Client: A methionine sits in a loop just past a pair of isoleucines in my target, the cold shock-like protein CspC from Bacteroidota. I am starting from a nanobody.

Target: MKKYFNTITIIMNTGKVKFFNESKGFGFIIDNESSKEYFVHITGLIDEIREDDEVTFDLKEGRKGLNAVNVKVV

Nanobody: QVQLVESGGGPVEAGGSLRLSCAASGRIIARTILAWFRQAPGKEREFLSVLVWANGFTSIADSVKGRFTMSRDPAKITVYLQMNGLKPEDTAVYYCAATILRGETLNLEEEGFDDWGQGTQVTVSS

The two are predicted to dock like this:
Amino acid sequence: MKKYFNTITIIMNTGKVKFFNESKGFGFIIDNESSKEYFVHITGLIDEIREDDEVTFDLKEGRKGLNAVNVKVV
Amino acid sequence: QVQLVESGGGPVEAGGSLRLSCAASGRIIARTILAWFRQAPGKEREFLSVLVWANGFTSIADSVKGRFTMSRDPAKITVYLQMNGLKPEDTAVYYCAATILRGETLNLEEEGFDDWGQGTQVTVSS
């Protein structure tokens, strides 16, 4: 009898907030896997974020490349 | 590592409901994966459901879809298994398990999980 592997694919972007400037409404997130930095605008936040917070996020094509959106603090 | 303690099991009549709890402690991070399994007498452990800690995404095994749901309470660092429409075939020891998502693929077999609770007995009478 051949054993079937039971697996699921989960795509999840995780990162750490590099900084977030509340008065200017933007910041950057460093992706934990790739170390790439992604711009985040305050409208892309689900939660308030602070420097060094761990977050999950989605990527969305923006004017200057991929932006972090749907940002949630873990 | 992650420590896991299940509770909420017990006897229940067929057609009834139970909610199991799994309190987690230790190193809980965004990529922490929590799961429910069960083991009926004489059978291998059966995967039931999985939850991604960071965002609460869940996936439920087809065999219990529509009757069981998994959820979490981040404040209590606890996951739940809500079991409705219970049948005698659901009688088993129910286990909470944990691992870390590495890459994009998660092995849902017993060997894919690193940490396990002691289990809680659910007994469904006819």

Consultant: All structures and binding effects here are computed, not measured. Numbering runs sequentially along each chain, without an antibody scheme. Each variant is built on and compared with the reference, the best design so far.

Client: What do A54V in CDR2 and L108F in CDR3 do?

Consultant: The starting nanobody has no reliable pose, so neither residue has known contacts. The variant is expected to be a weaker binder. It too lacks a pose, leaving the cause open.

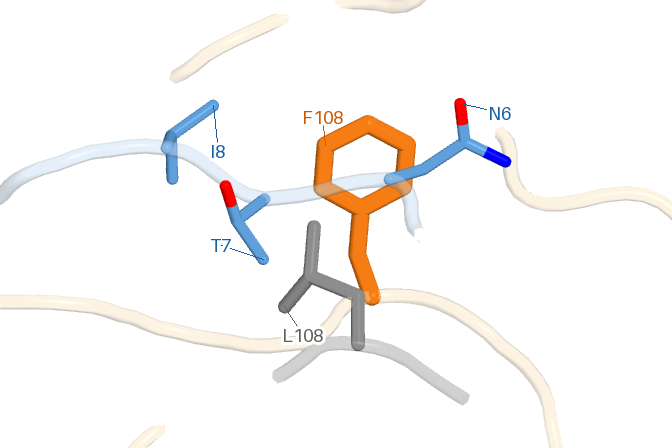
L108F near target N6, T7 and I8, with the old side chain gray, the new orange and the target's residues blue. Here and below, any dashes link polar atoms that lie close in one sampled model; the discussion ignores those that don't recur across predictions.

Client: And L101H with E109S, both in CDR3?

Consultant: Neither has an established partner. The modelled interaction gets weaker, again with no dependable placement to explain it.

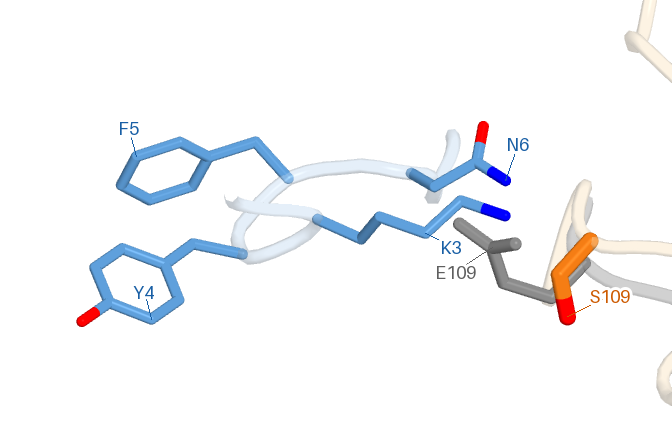
E109S near target K3, Y4, F5 and N6.

Client: F57W, in CDR2?

Consultant: F57 has no assignable contacts either. The modelled interaction stays about the same, and the larger ring leaves the pose unsettled.

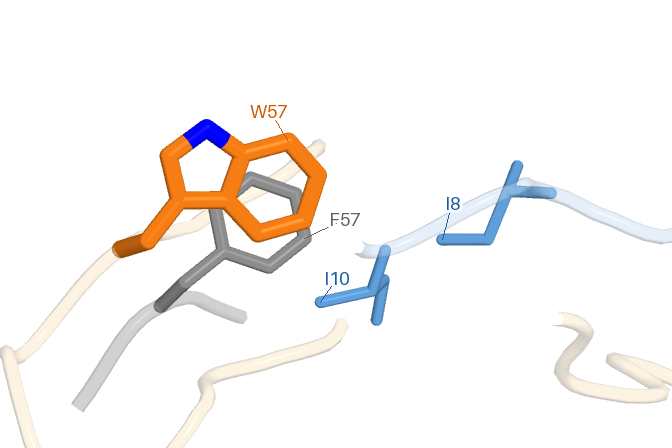
F57W near target I8 and I10.

Client: E104Y, in CDR3?

Consultant: E104 has no defined partner. This variant is expected to be a much stronger binder and becomes the reference. A pose emerges, with Y104 forming a backbone-to-backbone hydrogen bond with target I10, packing on I11 and hydrogen-bonding to N13. Tyrosine probably suits this spot by offering both a greasy ring and a polar tip.

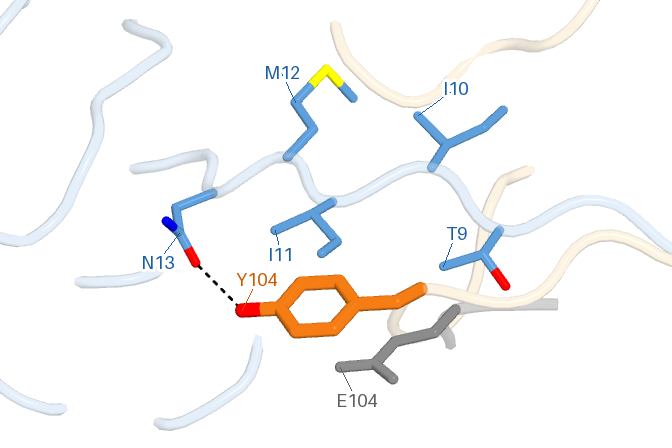
E104Y beside target I10, I11 and N13.

Client: What about A54L with L101D?

Consultant: A54 rests on target M12, and L101 on I10. The modelled interaction gets much weaker, and the pose dissolves. Leucine may crowd the methionine, or aspartate may put a charge against a hydrophobic surface.

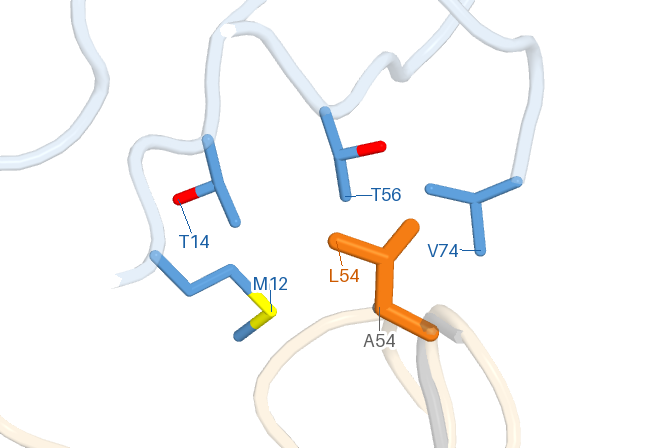
A54L, overlaid on the earlier pose, near target M12 and V74.

Client: A30S and R31F, in CDR1?

Consultant: A30 packs against target E54 and V74, its backbone hydrogen-bonding to E54. R31 makes a salt bridge with E33 and hydrogen bonds to T14 and the M12 backbone. The variant is expected to be a much weaker binder, with no reliable pose. Phenylalanine cannot replace arginine's polar links, a plausible cause, though serine may contribute.

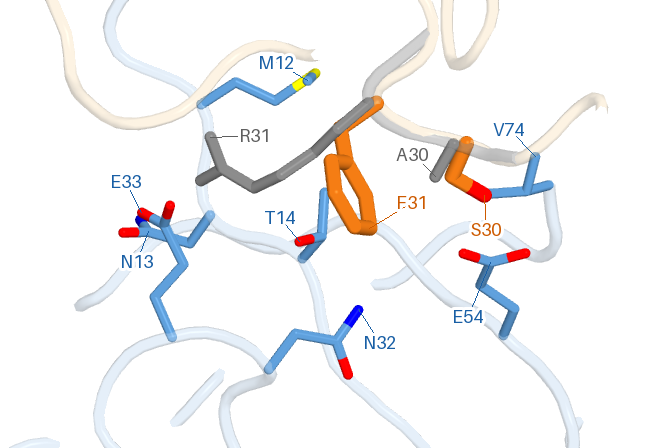
R31F and A30S, overlaid on the earlier pose, near target T14, E33 and E54.

Client: L101Q with L108I?

Consultant: L101 contacts target I10, while L108 lies along N6, T7 and I8 and pairs its backbone with N6. The modelled interaction gets far weaker and the placement becomes uncertain. Glutamine's polarity or isoleucine's branching near the backbone could spoil the fit.

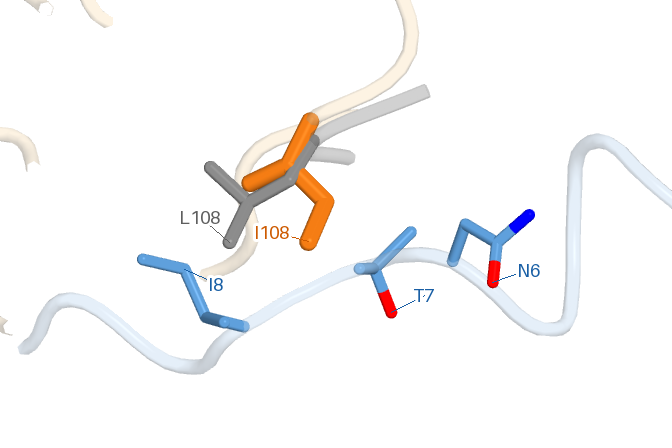
L108I beside target N6, T7 and I8.

Client: L101F with T105G?

Consultant: These CDR3 residues sit against target I10 and T7, respectively. A much weaker binder is expected, without a settled pose. Phenylalanine keeps the hydrophobicity, so its shape may be unsuitable, or glycine may loosen the loop.

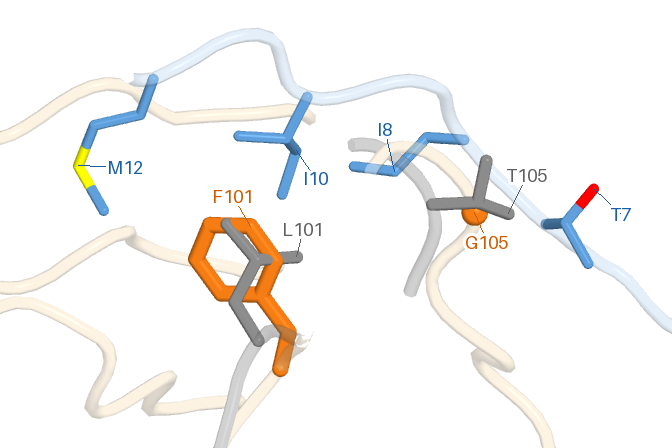
L101F and T105G near target T7, I8, I10 and M12.

Client: E109G by itself?

Consultant: E109 packs on target N6 and hydrogen-bonds to its backbone. The modelled interaction is essentially unchanged, so the reference stands. Glycine only grazes N6; elsewhere, A54 gains contact with target V74 and F57 leaves I8. The glutamate appears dispensable.

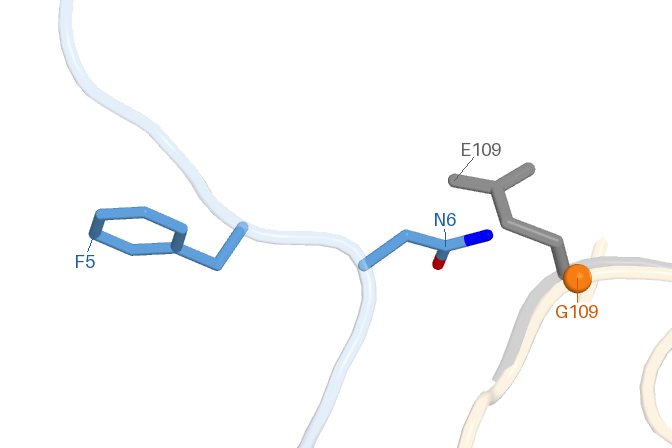
E109G beside target F5 and N6.

Client: Y104I with E109T?

Consultant: Y104 engages target I10, I11 and N13, and E109 engages N6. The modelled interaction gets much weaker, and no clear pose survives. Since glycine is tolerated at 109, I suspect the loss of tyrosine's ring and hydroxyl, although threonine could bring its own problem.

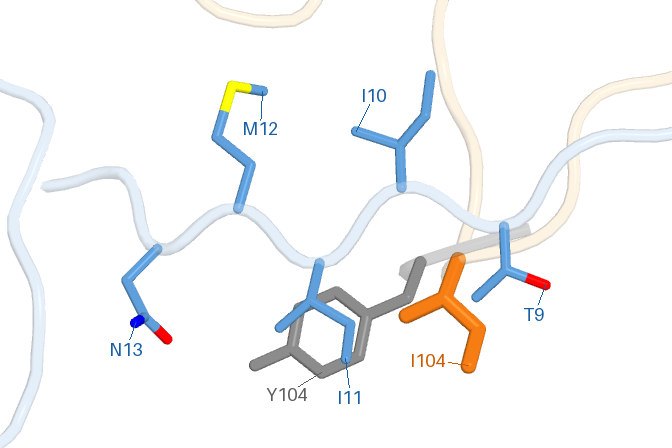
Y104I beside target I10, I11 and N13.

Client: S59D in CDR2, with L108Y?

Consultant: S59 just brushes target I8, and L108 covers N6 through I8. This is expected to be a far weaker binder, with its placement unresolved. A charge near I8 or a bulky ring at 108 might be responsible.

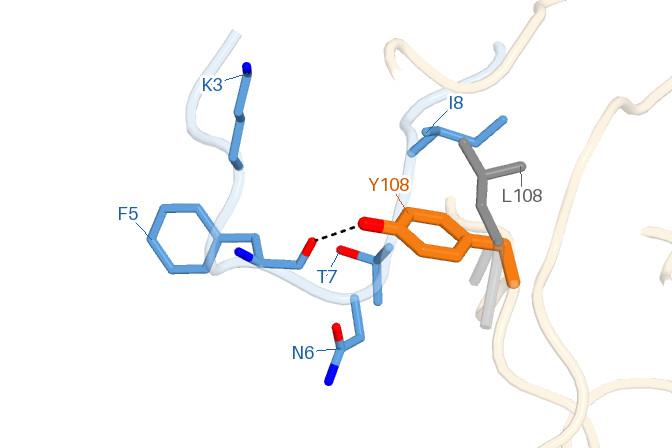
L108Y near target F5, N6, T7 and I8.

Client: F57I?

Consultant: F57 leans on target I8. The modelled interaction holds roughly level, and the reference stays. Isoleucine makes no lasting contact, while nanobody L106 gains packing on I10, perhaps compensating.

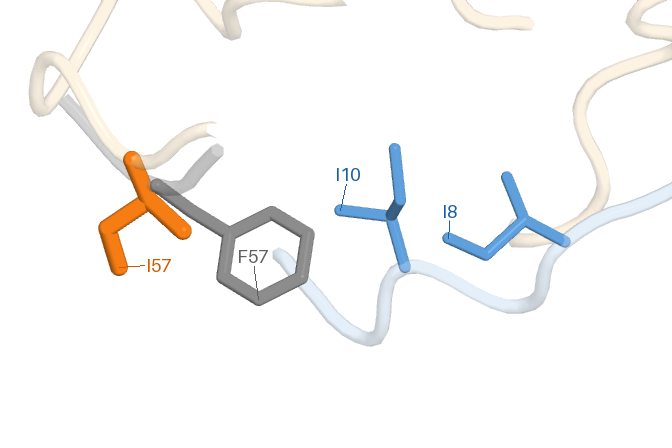
F57I near target I8 and I10.

Client: I29G in CDR1, together with F57W?

Consultant: I29 hardly reaches target E54, and F57 rests on I8. The variant is expected to be a stronger binder, so both mutations enter the reference. W57 spans I8 and I10, while G29 stays marginal. E109 gains target F5, and T105 and L108 lose their packing on T7. The wider ring may cover the isoleucines better, or glycine may relax CDR1. F57W alone made no difference before there was a pose, so neither can claim the credit.

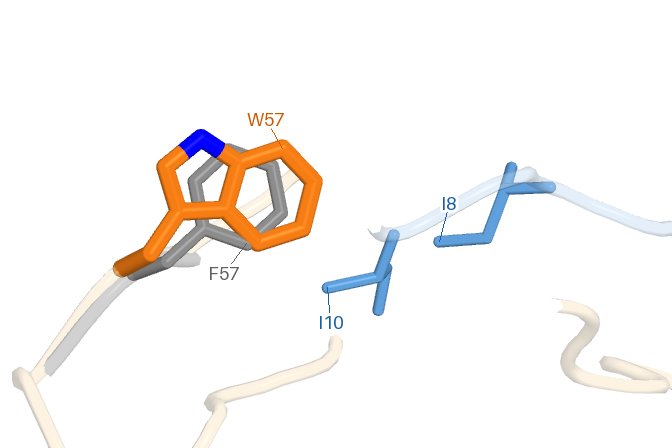
F57W beside target I8 and I10.

Client: G29S with A30S?

Consultant: G29 skims target E54, while A30 packs on T14, E54 and V74 and bonds to E54 through its backbone. The modelled interaction gets much weaker. S29 has no steady partner, and S30 keeps T14 and V74 but trades E54 for a hydrogen bond to N32. T105 regains T7 and E109 loses F5. The serines may shift CDR1 unfavorably.

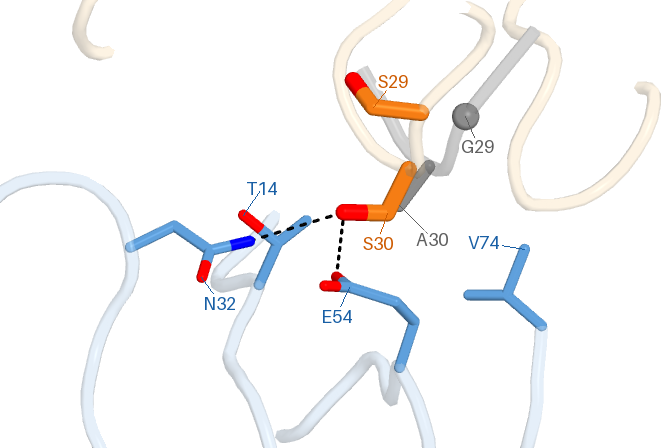
A30S and G29S near target T14, N32, E54 and V74.

Client: G29S with Y104T?

Consultant: G29 is at the fringe of target E54, and Y104 holds I10, I11 and N13. A weaker binder is expected. S29 remains peripheral, and T105 picks up T7. T104 preserves the I10 backbone bond and I11 packing but loses the N13 hydrogen bond, probably because it is too short. Either mutation could contribute to the decline.

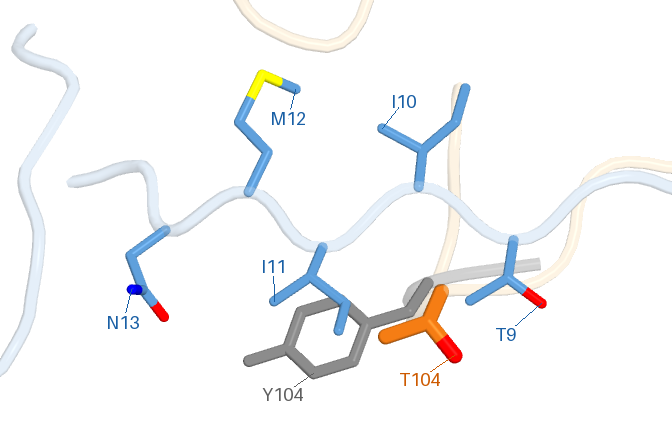
Y104T beside target I10, I11 and N13.

Client: W57F with Y104P?

Consultant: W57 covers target I8 and I10, and Y104 pairs with the I10 backbone alongside I11 and N13. The modelled interaction gets far weaker, leaving no trustworthy pose. Phenylalanine at 57 supports a pose in earlier designs, so proline is the likelier cause: it has no backbone NH to donate and restricts the loop's shape.

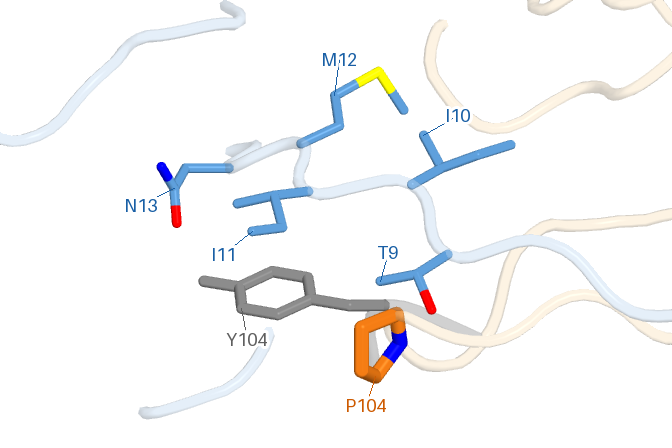
Y104P beside target I10, I11 and N13.

Client: V52T in CDR2, with N107R in CDR3?

Consultant: V52 packs on target I10 and M12, while N107 only glances off F5, N6 and T7. The variant is expected to be a stronger binder and becomes the reference. T52, shaped much like valine, keeps the same partners, and R107 packs on F5. L101 adds M12, Y104 packs against N13 and L108 recovers T7, while A30 loses V74. Arginine's long side chain may suit the aromatic ring, but the two effects cannot be separated.

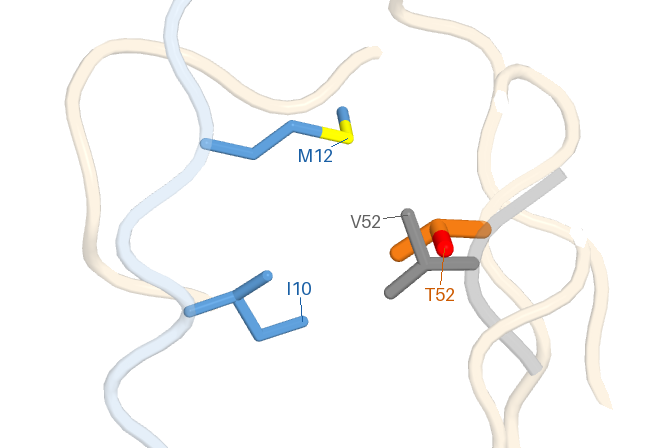
V52T beside target I10 and M12.

Client: Which design is best overall?

Consultant: That last one, carrying I29G, V52T, F57W, E104Y and N107R. It has a confidently predicted interface and is expected to be a much stronger binder than the start.

Final sequence: QVQLVESGGGPVEAGGSLRLSCAASGRIGARTILAWFRQAPGKEREFLSVLTWANGWTSIADSVKGRFTMSRDPAKITVYLQMNGLKPEDTAVYYCAATILRGYTLRLEEEGFDDWGQGTQVTVSS

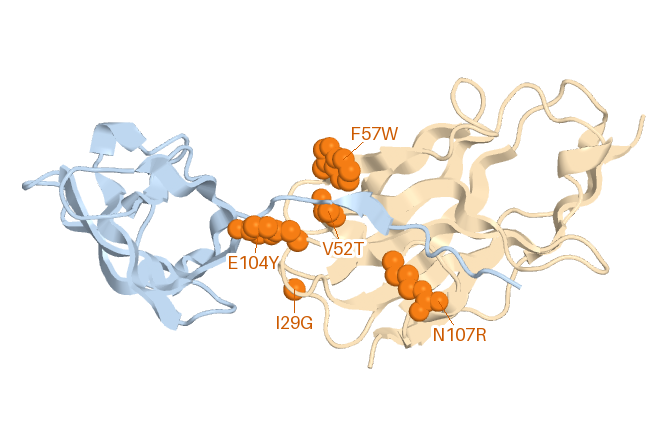
The final complex, with the target pale blue, the nanobody pale orange and side chains that differ from the start as orange spheres.

Client: So what does this target want from a binder?

Consultant: The predictions favor a CDR3 that lies along the target like an extra strand, with the backbones of Y104, L106 and L108 bonding to target I10, I8 and N6. Tyrosine at 104 has the clearest support, packing on I11 and reaching N13.

They also favor mostly nonpolar cover for target I8, I10 and M12, supplied by leucines at 101, 106 and 108, a small alanine at 54, threonine at 52 and tryptophan at 57. At the edges, R31 pairs with target E33, A30 rests on T14 and R107 lies against F5. Positions 57 and 109 tolerate some change.

They disfavor replacing Y104, especially with proline, swapping L101 or L108, enlarging A54, losing R31, and putting serine at 29 or 30. Those warnings come from paired mutations, so the blame on any single residue is tentative.